Engineer: The target is a bacterial bAvd-like domain-containing protein: MSELPIIQRTHDLIKWYVPILNKLPRDHKFMLGDRIVSALYDLLEGLVRARYSRDKLDLLQSLNAQLSVLRHQTRLLLDFELISSKRFQFANQHLDAIGSELGGWIKRQQTFRPVEAA

The starting antibody Fv, numbered sequentially along each chain, is: VH: EVQLVESGGGLVQPGGSLRLSCAASGFTFDDYDMNWVRQAPGKGLEWVGQIDTESDSYTTHYAESVKGRFTISRDDSKNSLYLQMNSLKTEDTAVYYCARAVFQASDSFDYWGQGTTVTVSS VL: DIVMTQTPLSLSVTPGQPASISCKSSQSLLNWEGIDYLNWVLQKPGQSPQRLIYEADERSSGVPDRFSGSGSGTDFTLKISRVEAEDVGVYYCMQTRYGYTFGQGTKLEIK

A model of the two together, with the target as the first chain:
Amino acid sequence: MSELPIIQRTHDLIKWYVPILNKLPRDHKFMLGDRIVSALYDLLEGLVRARYSRDKLDLLQSLNAQLSVLRHQTRLLLDFELISSKRFQFANQHLDAIGSELGGWIKRQQTFRPVEAA
Amino acid sequence: EVQLVESGGGLVQPGGSLRLSCAASGFTFDDYDMNWVRQAPGKGLEWVGQIDTESDSYTTHYAESVKGRFTISRDDSKNSLYLQMNSLKTEDTAVYYCARAVFQASDSFDYWGQGTTVTVSS
Amino acid sequence: DIVMTQTPLSLSVTPGQPASISCKSSQSLLNWEGIDYLNWVLQKPGQSPQRLIYEADERSSGVPDRFSGSGSGTDFTLKISRVEAEDVGVYYCMQTRYGYTFGQGTKLEIK
């Protein structure tokens, strides 16, 4: 079974982030760094669980919120001068690609979700 | 304030040994790869070597011209970088600088010390 | 081994006039992220080297905006829009993608 593009993108993004986060100055590594690593792993795990869930809309929406958290945390890396503006642009491009695919997945689930009788 | 201060330079005969020190202050020394760069009289800058942080197992890297003769070490508890120079040659005559590499700025050297002079002469 | 070639090796400039220094790398310094691992370093007379530009075009803190870096891959340029007396010294390009290599240096003098 081939892997979903969104899961592969997330996996590749983690492989990019981890070396950068591991080299953060100590004052940030075990605070902001750990939060970003945790958020990245939670995103990957949630996307994998969503693939194998029947009613996944709520999970996908929570993953969309998680992506917004990652965008803010990545902006803090830039604001604290812990990554260059070019690395910030690289991260944002990949987060946006994941966000676009996640948004499409959410739309497909909304189209097929049964309307509840009041 | 970030400061890097080299010491230990002097006059030594060919084949001799000398140990340079670089004292760091104003930053968390443990977090940074540290480098030695030298400059022979009237010449350009030449990279000598780097020592990585503990997270990269203190791996050392050397220019080919000094491999086997020079050894870089660090003592994070003393905020100090060292260069042990053995089997010195006249072409090792230079001002030796320590420099801090910044991973977040593509391994550029954002701070340099004032340098210490090594003269290898009979 | 990577070779860094600077031109010119010496430059004499009237104050207020522009200056331009070229640096060529024998291999591309552009990585897969789109970042050029090219730096510019200035050594003023009697002083230690100081970083001017990193990632080809990013000015270090405190560097005046009359200094600009450009180029990508193998060809890079440092420009000074209006040279001042304090700009005298030797300018080095330095690559950081494949270990560390300095160019030969370009000596800037005032006429």

Analyst: All structures and binding effects here come from computation, not from measurement.

Engineer: What does H:D33I + H:F103Y do in the binder's heavy chain?

Analyst: Predicted affinity decreases. In the parent sequence, H:Asp33 forms a salt bridge with target Lys23, and H:Phe103 rests against target Pro19, Ile20 and Lys23. Isoleucine removes the charge, while tyrosine brings a hydroxyl to a largely nonpolar contact. Either could be responsible, and the mutant cannot be placed reliably on the target.

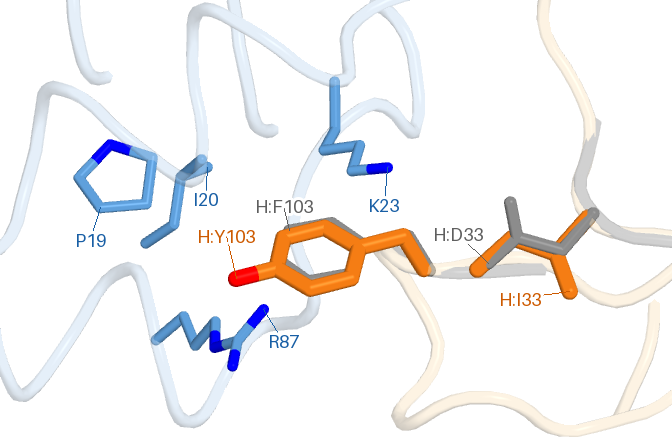
H:D33I + H:F103Y is shown near target Pro19, Ile20, Lys23 and Arg87, with old side chains gray, new ones orange and target residues blue. Throughout, dashed lines are the polar contacts of just the one model drawn; the description keeps to bonds found in a majority of the models.

Engineer: And L:E55L, in the light chain?

Analyst: This mutant is expected to be a much weaker binder. L:Glu55 hydrogen-bonds to target Ser84 and has a backbone hydrogen bond with target Lys86. No dependable pose emerges with leucine, probably because its side chain cannot supply the polar contact.

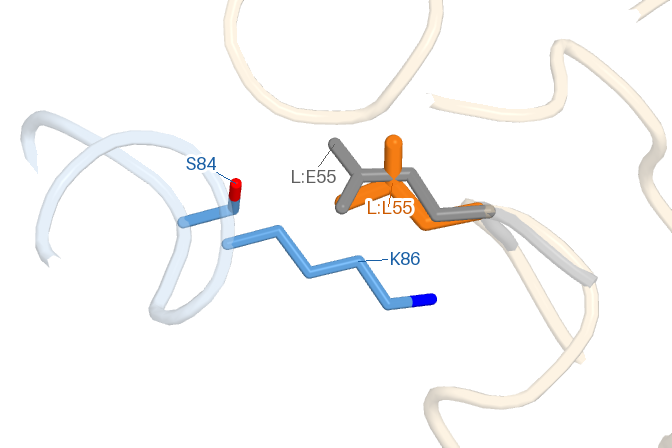
L:E55L is overlaid on the parent's pose beside target Ser84 and Lys86.

Engineer: What about L:E55T + L:E58D?

Analyst: Predicted affinity decreases sharply. The two glutamates hydrogen-bond to target Ser84 and Ser85, respectively. Both replacements are polar but shorter, so reach may matter, although the mutant's placement is uncertain and neither change is tested alone.

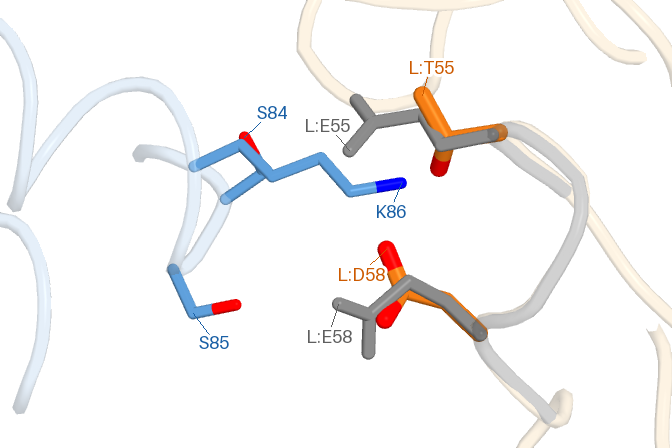
L:E55T + L:E58D appears with target Ser84, Ser85 and Lys86.

Engineer: How does H:D30F + L:E58K fare?

Analyst: It is predicted to impair binding severely. Phenylalanine cannot keep the salt bridge from H:Asp30 to target Arg26. Lysine replaces the partner of target Ser85 and might be repelled by neighboring Lys86. Without a trustworthy pose, both explanations remain tentative.

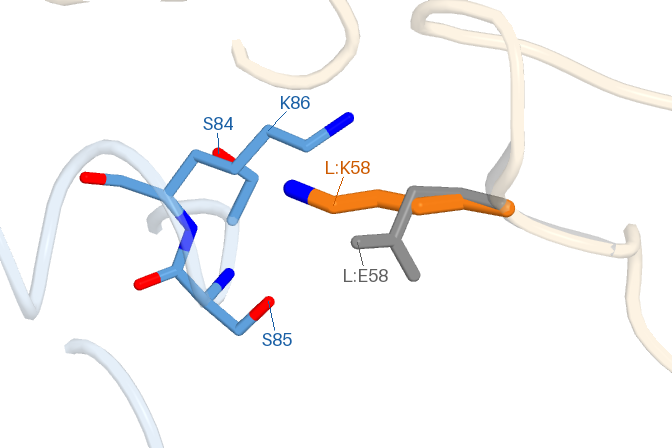
L:E58K is superimposed on the parent's pose near target Ser84, Ser85 and Lys86.

Engineer: What happens with L:E33W?

Analyst: Predicted affinity decreases greatly. L:Glu33 lies against target Trp16 and Phe90, hydrogen-bonds to that tryptophan and forms a salt bridge with target Arg87. The mutant has no clear binding geometry, suggesting that a bulky ring cannot replace the carboxylate even beside aromatic residues.

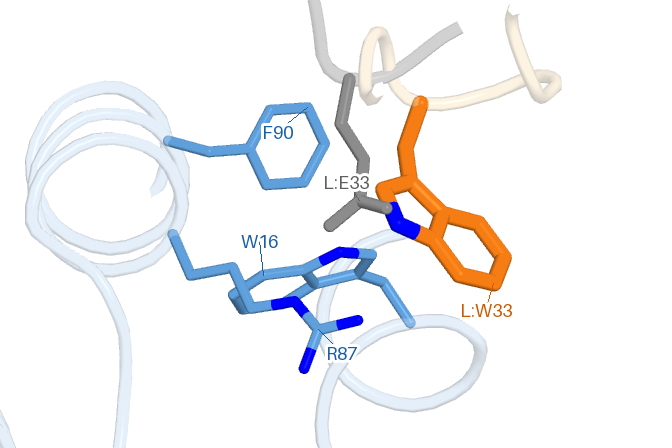
L:E33W is drawn with target Trp16, Arg87 and Phe90.

Engineer: And H:T28D + L:D57L?

Analyst: The mutant is expected to be a far weaker binder. H:Thr28 only grazes target Arg26, whereas L:Asp57 makes a salt bridge with target Lys86. Losing that charge pair is a plausible cause, but the changes come together and yield no reliable pose.

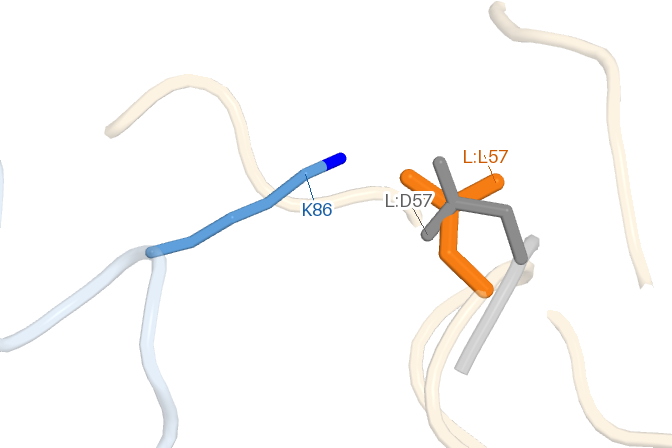
L:D57L is shown beside target Lys86.

Engineer: What does L:W32Y give?

Analyst: It is predicted to improve binding, and this mutant becomes the parent sequence. Tyrosine sits against target Trp16 and Phe90, as tryptophan does, while H:Asp31 loses its packing against target Arg26. The smaller ring may fit this aromatic patch better, though the contacts do not explain the gain.

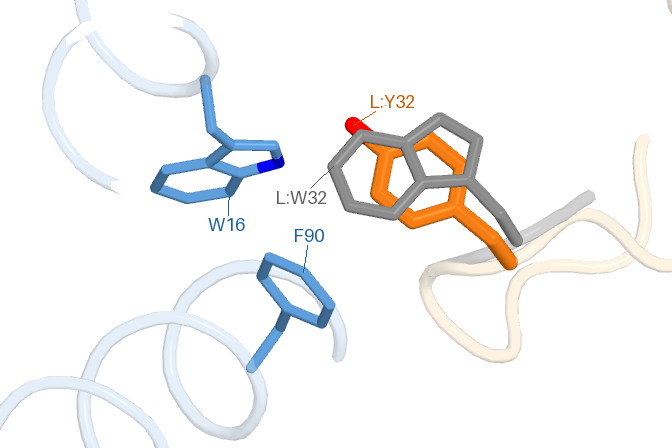
L:W32Y appears with target Trp16 and Phe90.

Engineer: On that parent, what about L:D57Q?

Analyst: Predicted affinity decreases. The salt bridge with target Lys86 gives way to a glancing contact, and L:Glu55 loses its backbone hydrogen bond with the same lysine. Glutamine is polar but neutral, which suggests that the negative charge matters here.

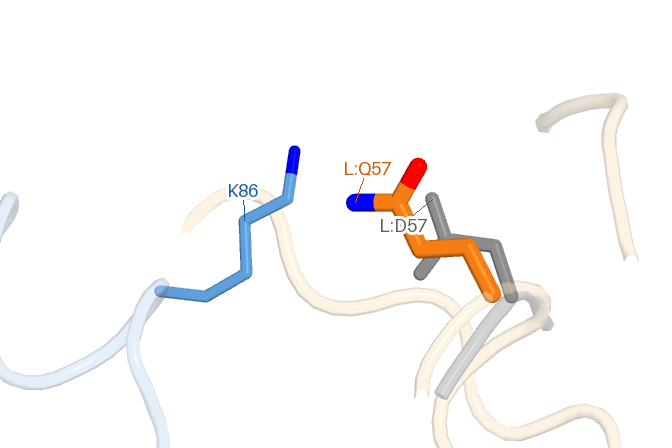
L:D57Q is drawn next to target Lys86.

Engineer: How about H:D30T + H:F103L?

Analyst: The pair is predicted to impair binding greatly. Threonine lacks the charge that pairs H:Asp30 with target Arg26, and leucine lacks the flat ring that H:Phe103 lays against target Ile20 and Lys23. Either loss could matter, and the mutant's position is unresolved.

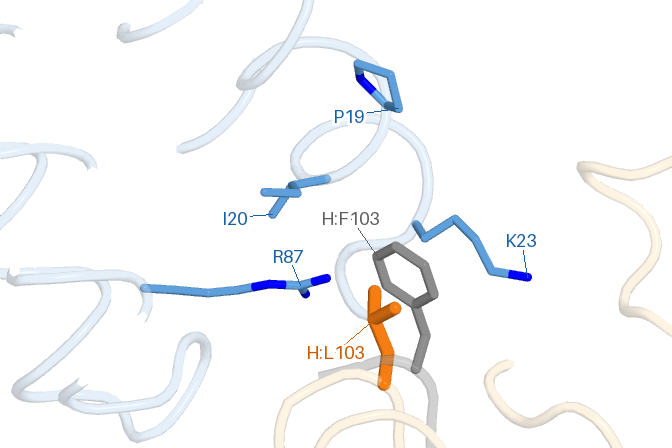
H:F103L is shown with target Pro19, Ile20, Lys23 and Arg87.

Engineer: And H:F103V + L:L30V?

Analyst: This is expected to be a weaker binder. L:Leu30 has no consistent target contact, so the simplest inference is that valine at H:103 is too small to cover target Ile20 and Lys23. The pose is uncertain, however, and an indirect effect of L:L30V remains possible.

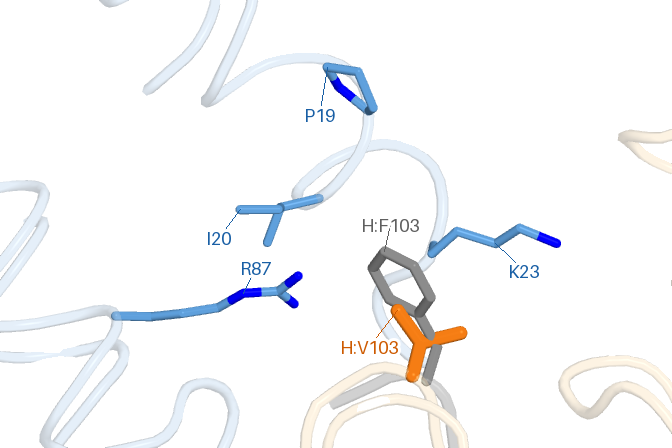
H:F103V appears near target Pro19, Ile20, Lys23 and Arg87.

Engineer: What comes of H:T28R + H:T53R?

Analyst: Predicted affinity increases greatly, and both changes enter the parent sequence. The threonines only brush target Arg26 and Lys23, respectively. H:Arg53 now hydrogen-bonds to the backbone of that lysine. Each arginine also sits near a positive charge, H:Arg28 by target Arg26 and H:Arg53 by target Lys23. The new bond may outweigh the repulsion, but neither change can be credited alone.

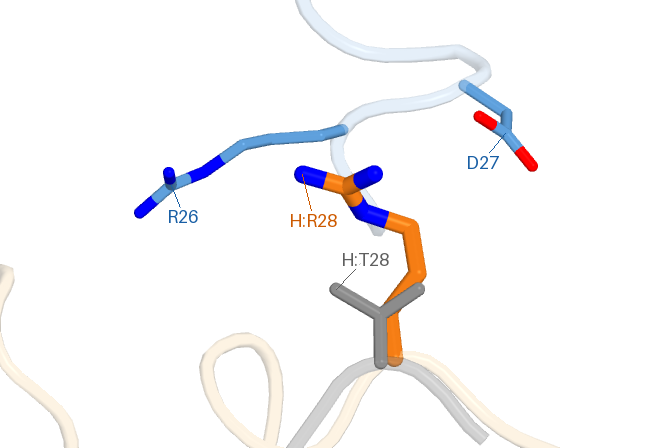
H:T28R is drawn with target Arg26 and Asp27.

Engineer: What about H:R53D + H:F103W?

Analyst: Predicted affinity decreases steeply. H:Asp53 trades the backbone hydrogen bond for a salt bridge with target Lys23, and H:Ser55 gains a hydrogen bond to that residue. H:Trp103 still contacts target Ile20 and Lys23. These favorable-looking contacts do not explain the drop; perhaps the backbone bond is worth more, or the larger ring fits poorly.

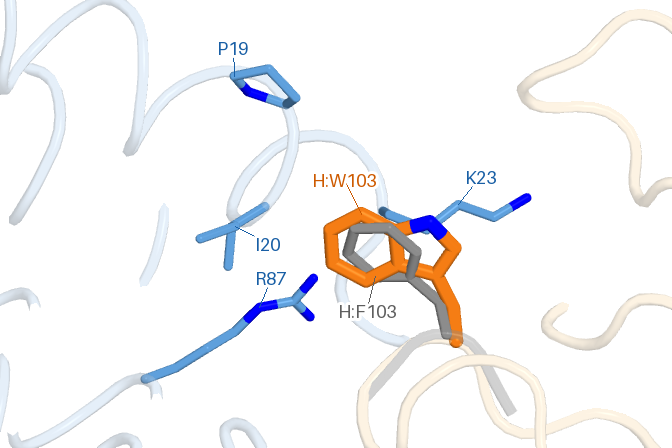
H:F103W is shown among target Pro19, Ile20, Lys23 and Arg87.

Engineer: What does H:Q104M do?

Analyst: It is predicted to impair binding. H:Gln104 hydrogen-bonds to the backbone of target Lys23 and touches target Leu82. Methionine lies against target Glu81 and Leu82 but loses the bond, and in this parent the added packing apparently does not compensate.

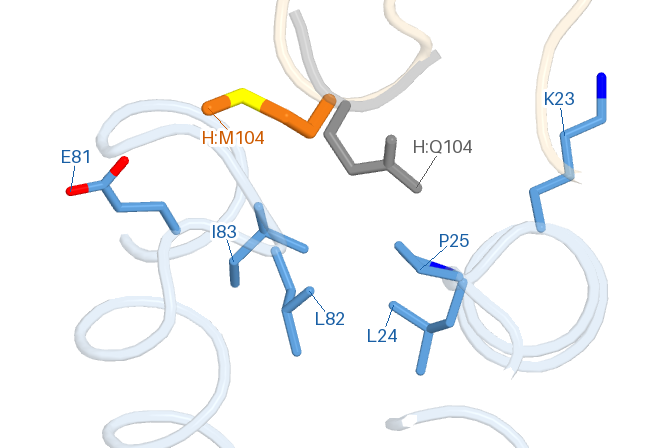
H:Q104M appears with target Lys23, Glu81, Leu82 and Ile83.

Engineer: How does H:R28I + H:D31T fare?

Analyst: It is expected to be a much weaker binder. H:Ile28 rests against target Arg26, where the arginine brings a like charge close. H:Thr31 touches target Pro25 and Arg26, but lacks the hydrogen bond that H:Asp31 makes to the backbone of Arg26. That bond may count for more than the new packing, or H:Arg28 may contribute more than its contacts suggest; this mutant cannot separate the two.

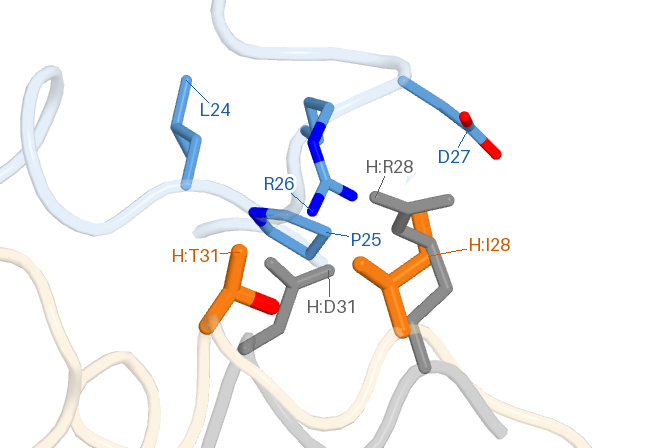
H:R28I + H:D31T is drawn with target Leu24, Pro25, Arg26 and Asp27.

Engineer: And H:Q104M + L:T96N?

Analyst: This mutant is expected to be a stronger binder, and it becomes the parent sequence. H:Met104 again gives up glutamine's bond to target Lys23, but now contacts target Glu81, Leu82 and Ile83 and forms a backbone-to-backbone hydrogen bond with Ser84. H:Ser106 also gains a hydrogen bond to target Arg87. Since methionine alone is unfavorable, L:T96N makes the difference here. Neither residue at L:96 touches the target consistently, so the change may act by repositioning the neighboring heavy-chain loop.

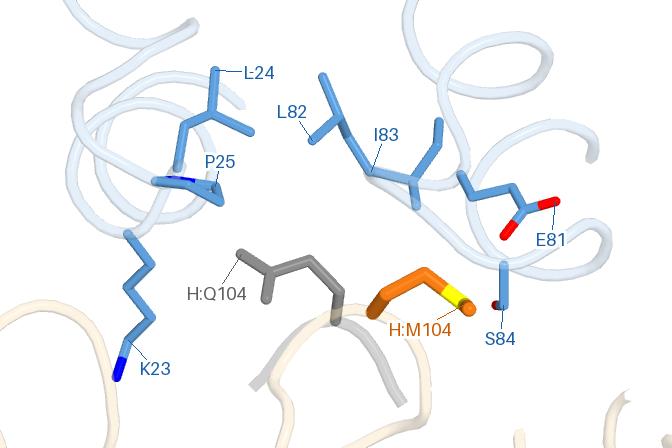
H:Q104M is shown with target Lys23, Glu81, Leu82, Ile83 and Ser84.

Engineer: What happens with H:R28Q + H:M104L?

Analyst: Predicted affinity decreases sharply. In this parent, H:Arg28 lies against target Asp27 and forms a salt bridge with it, whereas glutamine only skims target Arg26. H:Leu104 keeps the contacts with target Glu81, Leu82 and Ile83 but loses the backbone bond to Ser84. Hydrogen bonds from H:Ser106, L:Glu55 and L:Glu58 to target Arg87, Ser84 and Ser85, respectively, also vanish, while H:Ser55 gains one to the backbone of target Asn22. The interface seems to shift, and either change could be the cause.

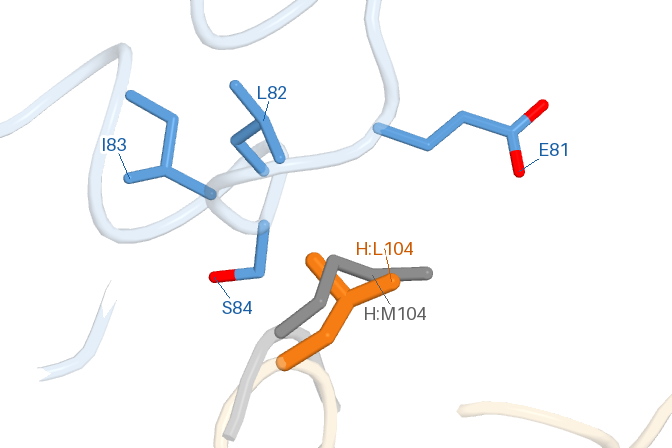
H:M104L appears beside target Glu81, Leu82, Ile83 and Ser84.

Engineer: What about H:F103E + L:I35E?

Analyst: The pair is predicted to impair binding severely. H:Phe103 covers target Ile20 and Lys23, and L:Ile35 leans on target Lys86 and Arg87. These positions probably meet the hydrocarbon stems of the basic residues, where a carboxylate would be costly to bury. The mutant has no reliable pose to confirm this.

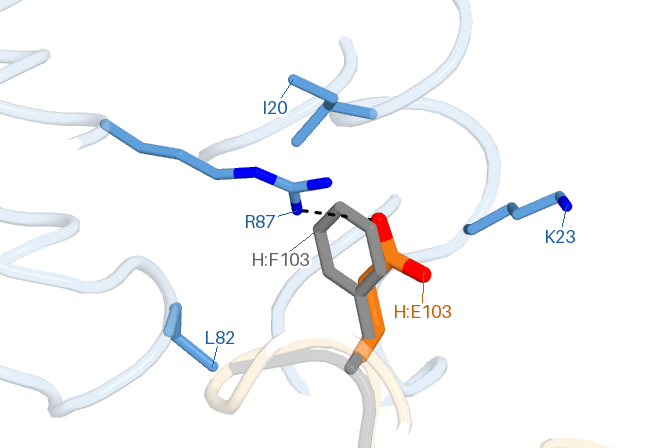
H:F103E is drawn with target Ile20, Lys23, Leu82 and Arg87.

Engineer: Which design is best overall?

Analyst: The one carrying L:W32Y + H:T28R + H:T53R + H:Q104M + L:T96N. It is expected to be a far stronger binder than the start, and its interface is predicted with confidence: VH: EVQLVESGGGLVQPGGSLRLSCAASGFRFDDYDMNWVRQAPGKGLEWVGQIDRESDSYTTHYAESVKGRFTISRDDSKNSLYLQMNSLKTEDTAVYYCARAVFMASDSFDYWGQGTTVTVSS VL: DIVMTQTPLSLSVTPGQPASISCKSSQSLLNYEGIDYLNWVLQKPGQSPQRLIYEADERSSGVPDRFSGSGSGTDFTLKISRVEAEDVGVYYCMQNRYGYTFGQGTKLEIK

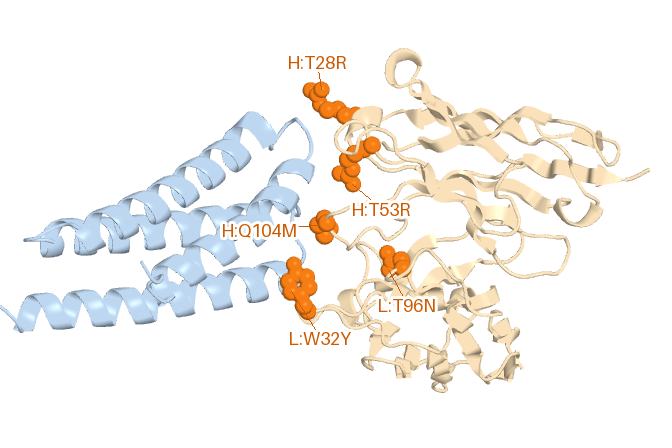
The whole final complex is shown with the target pale blue, the binder pale orange and the side chains that differ from the start as orange spheres.

Engineer: What does this target want from a binder?

Analyst: On the light chain, the predictions favor acidic side chains: L:Glu33 for target Arg87 and Trp16, L:Asp57 for target Lys86, and L:Glu55 and L:Glu58 for target Ser84 and Ser85. They prefer tyrosine to tryptophan at L:32, against target Trp16 and Phe90, and retain nonpolar L:Ile35.

On the heavy chain, they favor H:Phe103 against target Ile20 and Lys23, with H:Arg53 and H:Asp31 bonding to the target backbone and H:Arg28 pairing with target Asp27, though all this evidence comes from paired changes. H:Met104 suits the stretch from target Glu81 to Ser84 when L:Asn96 accompanies it.

The predictions argue against neutralizing or shortening the light-chain acids, replacing H:Phe103 and putting charges at the nonpolar contacts. Choosing by charge alone is also unreliable, since the mutant that gains a salt bridge to target Lys23 fares far worse than the parent with an arginine beside it.